Q: The target is ferritin, with this sequence: MSKVKVYRCRICGDPYIGVEPPTRCPFCGARTEYFVEAEDWSPDEFNVELSDISKRNLEAALELELDNAAFYDCAKNVADKAGDYYGLAKFKALMKVEREHASAISKFLKISRPELEKLTCNADSKANSKEGFQREDRAIKAYSKFRNEAVEARLKEFFGALVEIETDHLDLHAEDTE

The starting minibinder is: QRAKTEEEYAEEFLEEGKKAYLANPEPFPPPDPDDDPEQREQKAVAEFVIAMLAKWRAEVAAEEGQ

The two are predicted to dock like this:
């Protein structure tokens, strides 16, 4: 019988129970290589002495994640009203992932995650997927820059993981917009 | 008779945590307040198992004292 183990995702800090690490974190989307057995993990992985540039970059990243989460919340509601079950599931999942990224960033900044503000979005899911693509493209570019500017090895790892995750989101939107 | 392995304790704590959470989730630490109910249960039960395993390890270490 397979043995159950407890893991932690090093990107978002969330726990996971299973016989093996998941292929993707169900909360933040990080790849399997970011999972460690829970006993080998500490919340001190978020306790990083931040350079001035990394602090500003994390603050910009936090704003970016919160804005994207608010956009996906709006897109989710548009899909729901239209009876678009696929769009509802997609945008809801993306909204939750962006919130989880905002929570992780907030841990590095040692603050409570700010609440989402309401944003407007497009009238249909195809248009929202097109805007979603552009938003993820900007996030990838921003996080690639923040990764390169970070002197802290932990932040290079964190922003690198975000680039991977947002690239998965970009590819998903590309499929849905033709 | 045989001493249980850590993995056997993990499965027992998982079942215990699931039952305790369904009976009363209030004592469990809330994960992210935006989680849906399934995500909240998953995180809460996983945190319970992690805590129980840590407690068990501390008890084993105390018994083996060096």
């Amino acid at each position: 019988m397979s043995k159950v183990k407890v893991y932690r995702c090093r990107i978002c800090g969330d726990p996971y129970i299973g016989v093996e690490p998941p292929t993707r974190c169900p909360f933040c989307g990080a790849r399997t290589e970011y999972f460690v057995e829970a006993e080998d993990w500490s919340p001190d992985e978020f306790n990083v002495e931040l350079s001035d540039i990394s602090k500003r970059n994390l603050e910009a990243a936090l704003e970016l994640e919160l804005d994207n989460a608010a956009f996906y919340d709006c897109a989710k509601n548009v899909a729901d009203k239209a009876g678009d079950y696929y769009g509802l599931a997609k945008f809801k999942a993306l909204m939750k992932v962006e919130r989880e990224h905002a929570s992780a960033i907030s841990k590095f900044l040692k603050i409570s995650r700010p609440e989402l503000e309401k944003l407007t979005c497009n009238a249909d899911s195809k248009a929202n997927s097109k805007e979603g693509f552009q938003r993820e493209d900007r996030a990838i570019k921003a996080y690639s820059k923040f990764r390169n500017e970070a002197v802290e090895a932990r932040l290079k790892e964190f922003f690198g993981a975000l680039v991977e995750i947002e690239t998965d989101h970009l590819d998903l939107h590309a499929e849905d917009t033709e | 008779q045989r001493a249980k392995t850590e993995e056997e304790y993990a499965e027992e704590f998982l079942e215990e945590g699931k039952k305790a959470y369904l009976a009363n989730p209030e004592p469990f630490p809330p994960p992210d307040p935006d989680d849906d109910p399934e995500q909240r249960e998953q995180k809460a039960v996983a945190e319970f198992v992690i805590a129980m395993l840590a407690k068990w390890r501390a008890e084993v270490a105390a018994e083996e004292g060096q």

All structures and changes in binding discussed here are computed predictions, unconfirmed by measurement.

The first step is E11->L + Q42->H. Binder E11, in helix 1, rests on target V4, and Q42, in helix 2, only grazes target F27. Is this variant predicted to bind worse?

A: No, better, and it becomes the running best. L11 contacts target M1 and V4, while H42 lies against target Y16 and I17 and hydrogen-bonds to the I17 backbone. Both plausibly suit this largely nonpolar surface, but this step cannot separate their contributions.

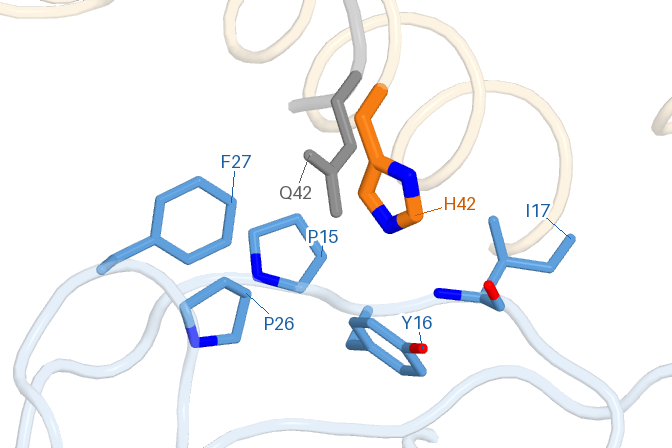
Q42->H near target Y16, I17 and F27, with the old side chain gray, the new one orange and target residues blue. Only one of the repeated predictions is pictured each time, with dashes for its possible hydrogen bonds; the text goes by what most predictions agree on, which may be fewer bonds.

Q: Next is A10->W + D36->Y. Binder A10 sits against target V4, and loop residue D36 forms a salt bridge with target K96. Tell me whether predicted affinity improves.

A: No, it drops sharply, and no reliable complex emerges. Tryptophan may be too bulky, or losing the salt bridge may be costly; either could be responsible.

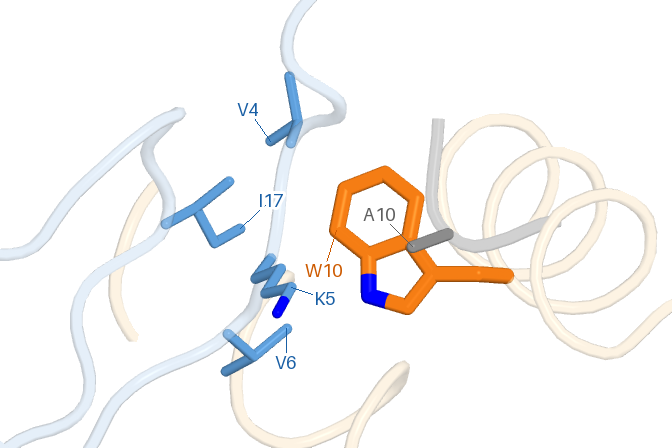
A10->W beside target V4, K5, V6 and I17.

Q: Binder E47, in helix 2, pairs with target R8 and touches P15. Does E47->I improve modelled recognition?

A: No, it worsens greatly, leaving the binder's placement uncertain. Isoleucine cannot balance the arginine's positive charge, which suggests that the salt bridge matters.

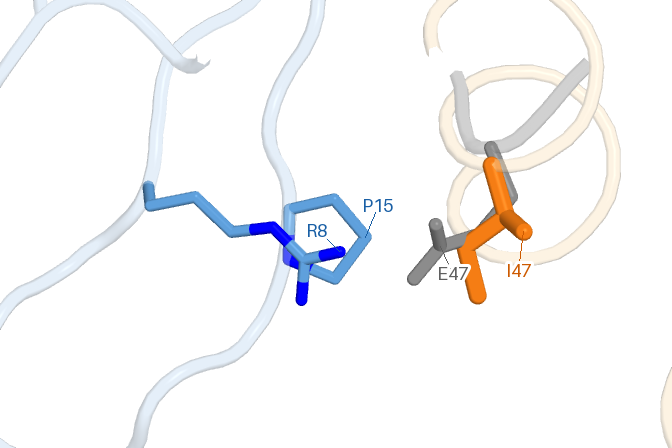
E47->I beside target R8 and P15.

Q: Binder P31, in the loop, has no consistent target contact. Is P31->G expected to weaken binding?

A: No, it binds about equally in the prediction, and the running best stays. Glycine makes no lasting contact either, although neighboring D32 gains a salt bridge to target R113. Proline's rigidity seems dispensable here.

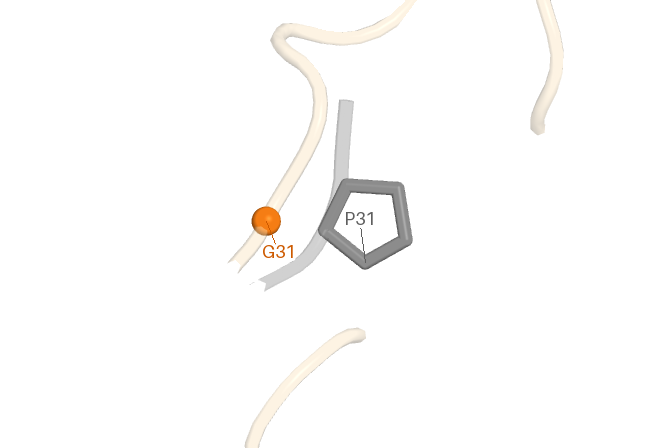
P31->G, with no target residue close enough to draw.

Q: Binder E6, in helix 1, lies near the similarly charged target E39. Would E6->N raise computed affinity?

A: No, it falls steeply, with no dependable binding arrangement. Removing a repulsion might be expected to help, so the contacts do not explain this.

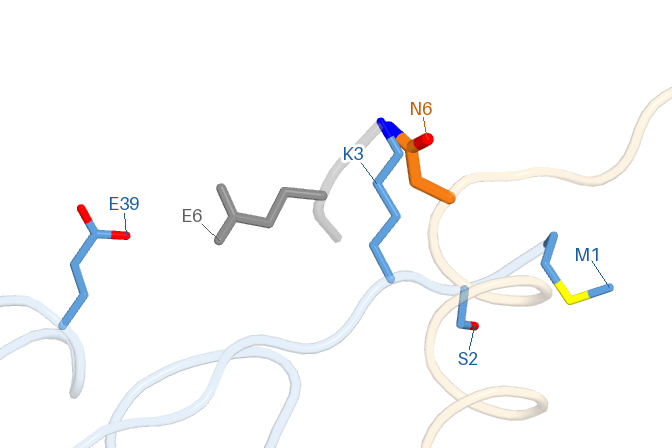
E6->N laid onto the earlier design's pose, near target M1, S2, K3 and E39.

Q: Binder L14, in helix 1, packs against target V4 and I17. Does L14->Y give better predicted recognition?

A: Yes, it improves, and this is the new running best. Y14 keeps the I17 contact but not V4, and binder E8 picks up target M1. The aromatic ring may cover the nonpolar I17 more effectively.

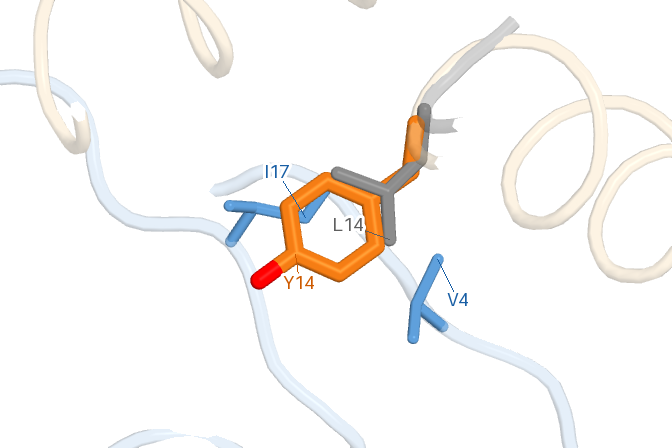
L14->Y beside target V4 and I17.

Q: Binder K43, in helix 2, lies against target D14, P15 and F27, with salt bridges to D14 and E100. Is K43->R predicted to bind worse?

A: Yes, worse. Arginine retains both salt bridges and the F27 contact but loses packing against D14 and P15, and binder H42 loses its hold on target I17. The broader side chain probably disturbs the local fit despite having the same charge.

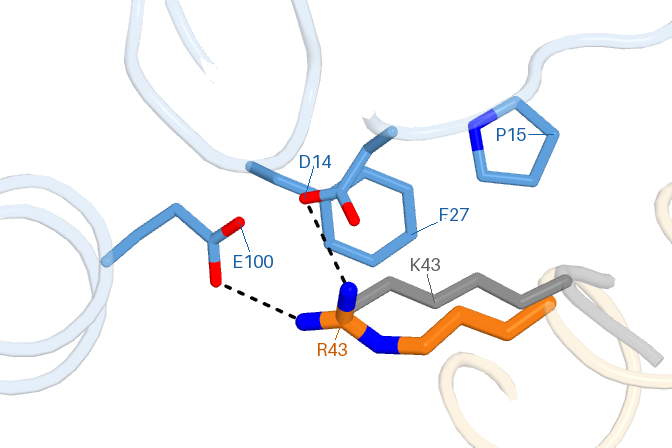
K43->R among target D14, P15, F27 and E100.

Q: Binder E15, in helix 1, makes no lasting contact with the target. Tell me whether E15->Q improves expected affinity.

A: No, it holds steady, so E15 stays. Glutamine does not engage the target either, so this charge probably matters little.

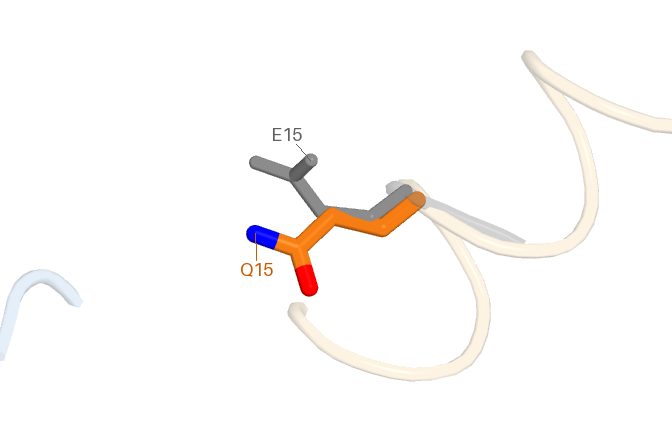
E15->Q, with no target residue within drawing range.

Q: Binder L11 now touches target S2 and V4. Does L11->S improve recognition in the model?

A: No, recognition is essentially unaffected, and leucine is retained. Serine touches target M1 and hydrogen-bonds to the S2 backbone, while binder Y14 reaches target V4. These contacts may make up for the lost leucine.

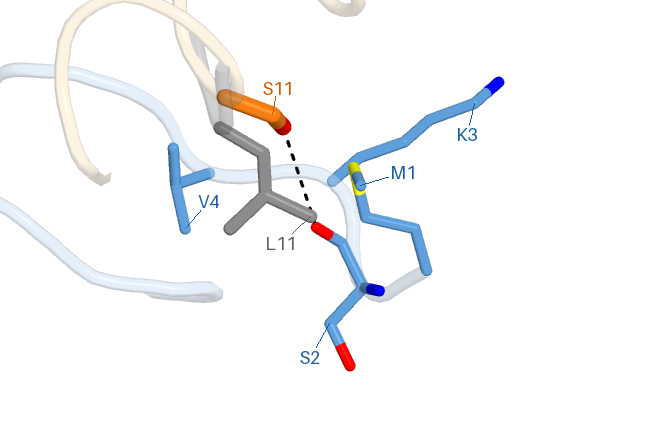
L11->S beside target M1, S2, K3 and V4.

Q: Binder P27, in the loop, has no regular partner on the target. Is P27->G going to weaken predicted binding?

A: No, it strengthens it, and the variant becomes the running best. G27 has no stable contact itself, but binder E7 gains a salt bridge to target K3, and Y14 regains target V4. A more flexible loop may let helix 1 settle better, though that explanation is indirect.

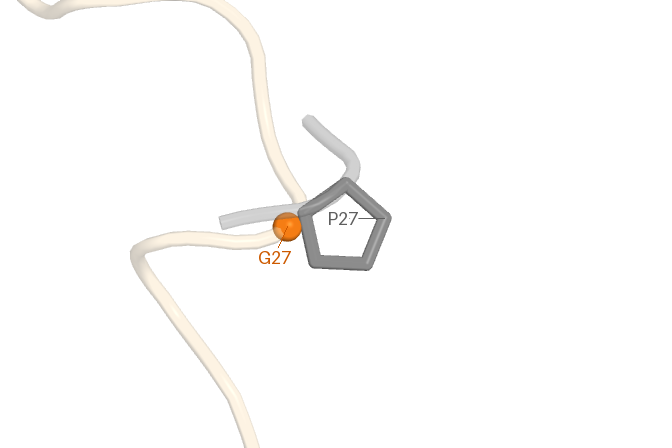
P27->G, with no target residue near enough to show.

Q: In this design, binder L11 rests on target S2. Would restoring glutamate with L11->E improve computed affinity?

A: No, it is about level, and L11 remains. Glutamate contacts target K3 and V4 and hydrogen-bonds to the V4 backbone, while binder E7 loses target K5. Position 11 appears tolerant, hinting that H42 mattered more in the first step, although it is never tested alone.

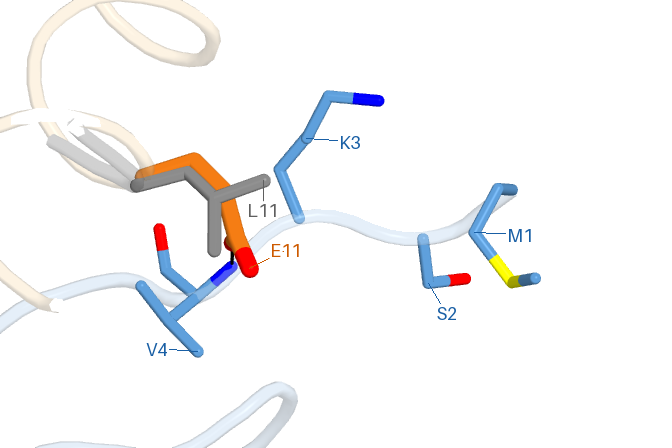
L11->E beside target M1, S2, K3 and V4.

Q: Binder A46, in helix 2, nestles against target P15, Y16 and I17. Does A46->M confer better predicted recognition?

A: No, it is far worse. Methionine reaches target V6 and keeps P15 and I17 but loses Y16, and binder E7 loses its salt bridges to target K3 and K5. The longer side chain probably shifts the binder out of its close fit.

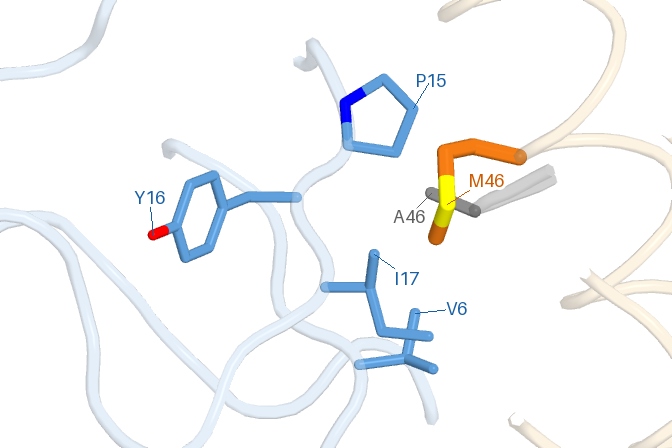
A46->M among target V6, P15, Y16 and I17.

Q: Is A46->V, at that same site against target P15, Y16 and I17, expected to bind worse?

A: Yes, much worse in the prediction. Valine keeps all three contacts, yet binder E7 again loses both salt bridges, and Y14 loses target V4. Even a small branched side chain seems to need more room than this spot offers.

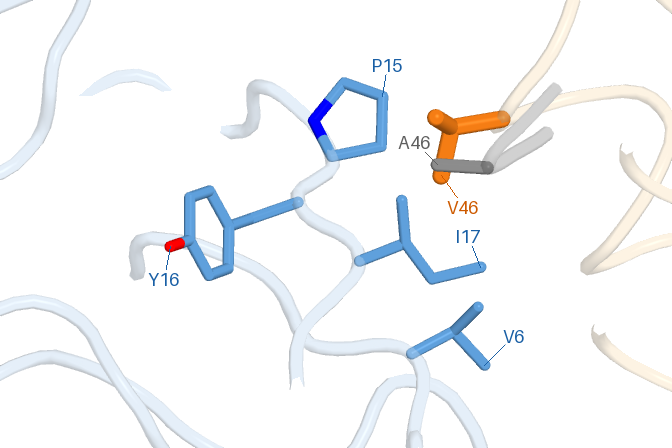
A46->V among target V6, P15, Y16 and I17.

Q: Next comes Y14->L + A46->L. Binder Y14 covers target V4 and I17, and A46 meets target P15, Y16 and I17. Tell me whether modelled affinity improves.

A: No, it drops heavily, and no convincing complex is found. Crowding at 46 would fit the previous two steps, but the helpful tyrosine is also gone, so the effects cannot be separated.

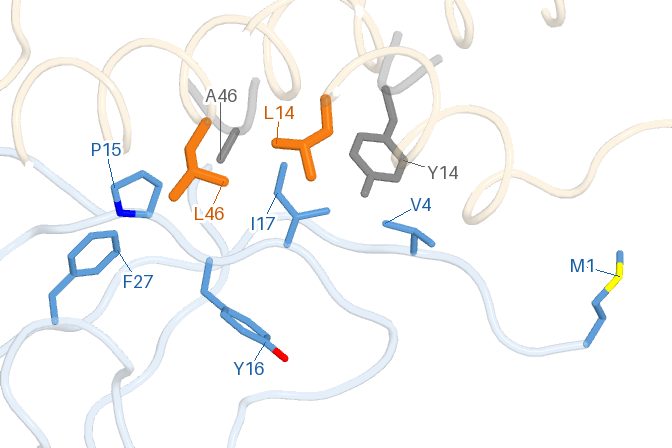
Y14->L + A46->L near target V4, P15, Y16 and I17.

Q: Binder D32, in the loop, sits near the negative charge of target E100. Does D32->Q improve predicted recognition?

A: No, it worsens. Glutamine hydrogen-bonds to target S103, but binder contacts with target K3, V4 and Y16 are lost elsewhere. Aspartate pairs with target R113 in some of the models, so its charge may be useful despite E100.

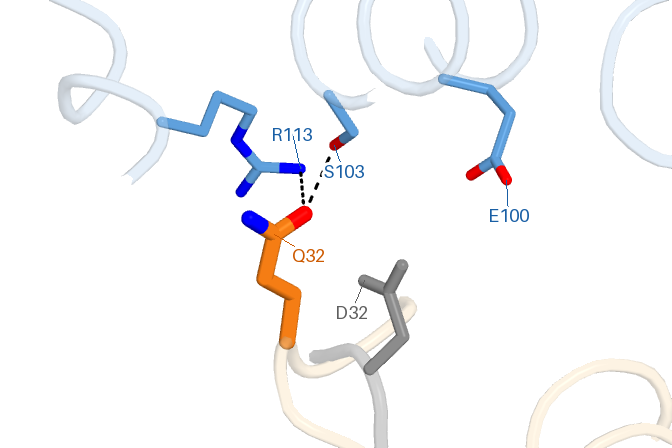
D32->Q near target E100, S103 and R113.

Q: Now take A10->W + A46->T. Binder A10 just brushes target V4, while A46 lies against target P15, Y16 and I17. Is computed binding weaker?

A: Yes, far weaker, with no trustworthy placement. Threonine is branched like valine and may crowd the same site. W10 appears in both paired steps that test it with similarly poor results, but its own effect is never isolated.

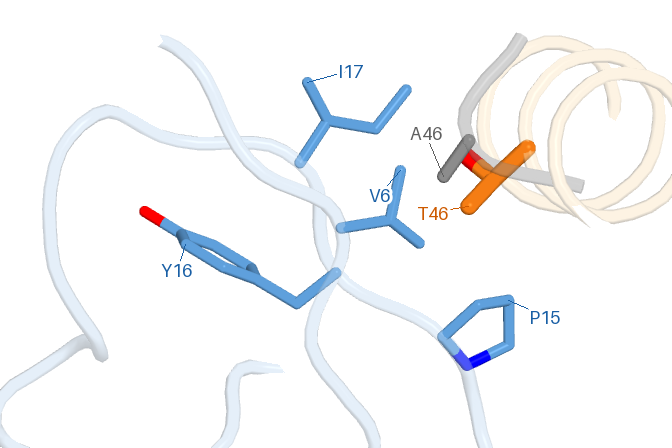
A46->T among target V6, P15, Y16 and I17.

Q: Binder I50, in helix 2, touches target V6 and A38. Would I50->V raise the expected affinity?

A: No, it drops. Valine keeps V6 but no longer reaches A38, and binder A46 loses target Y16. Isoleucine's extra carbon probably helps fill this nonpolar patch.

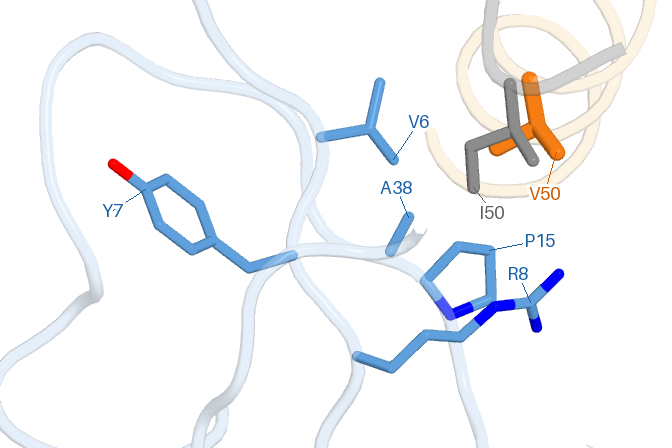
I50->V near target V6, P15 and A38.

Q: Binder L53, in helix 2, only skims target V6. Does L53->E improve modelled recognition?

A: No, it is about the same, so leucine stays. Glutamate also makes only marginal contact with V6, and binder E7 loses target K5. Position 53 seems peripheral enough to accept a charge.

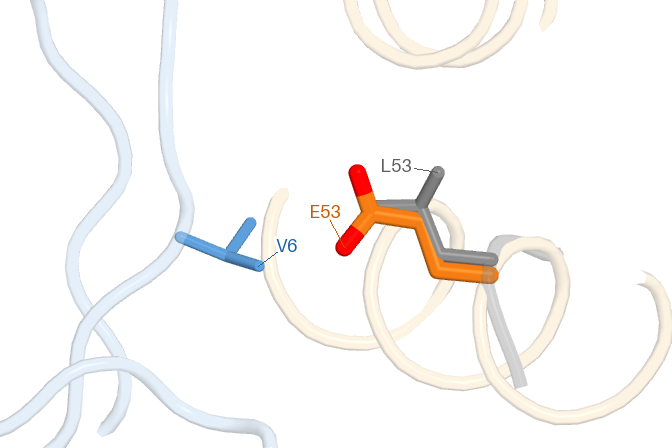
L53->E beside target V6.

Q: Which design is best overall, and what does this target want from a binder?

A: The best carries E11->L + L14->Y + P27->G + Q42->H and is predicted to bind far better than the start, with a confidently modelled interface.

Its sequence is: QRAKTEEEYALEFYEEGKKAYLANPEGFPPPDPDDDPEQREHKAVAEFVIAMLAKWRAEVAAEEGQ

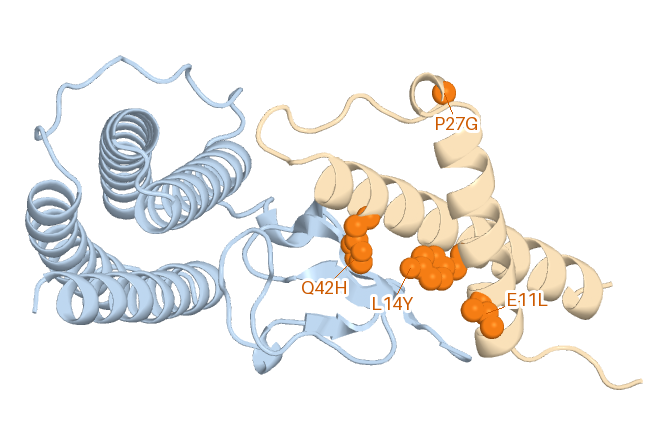
The whole final complex, with the target pale blue, the binder pale orange and side chains that differ from the start as orange spheres.

The predictions favor close packing over the target's strand residues V4, V6, P15, Y16 and I17. On the binder, that means a small alanine at 46, isoleucine rather than valine at 50, tyrosine at 14 and probably histidine at 42, which bonds to the target backbone.

Around that patch, they favor complementary charges: binder E47 against target R8, and lysine rather than arginine at 43 against target D14. The model also pairs binder E7 with target K3 and K5, D34 with R99 and R113, D36 with K96, and R57 with E39, though none of these binder residues is changed alone.

Glycine is preferred to proline at binder position 27, while 11, 15, 31 and 53 tolerate the substitutions tried. The predictions argue against enlarging A46, making position 47 nonpolar, or neutralizing E6 or D32 merely because a like charge is nearby. Tryptophan at 10 remains suspect.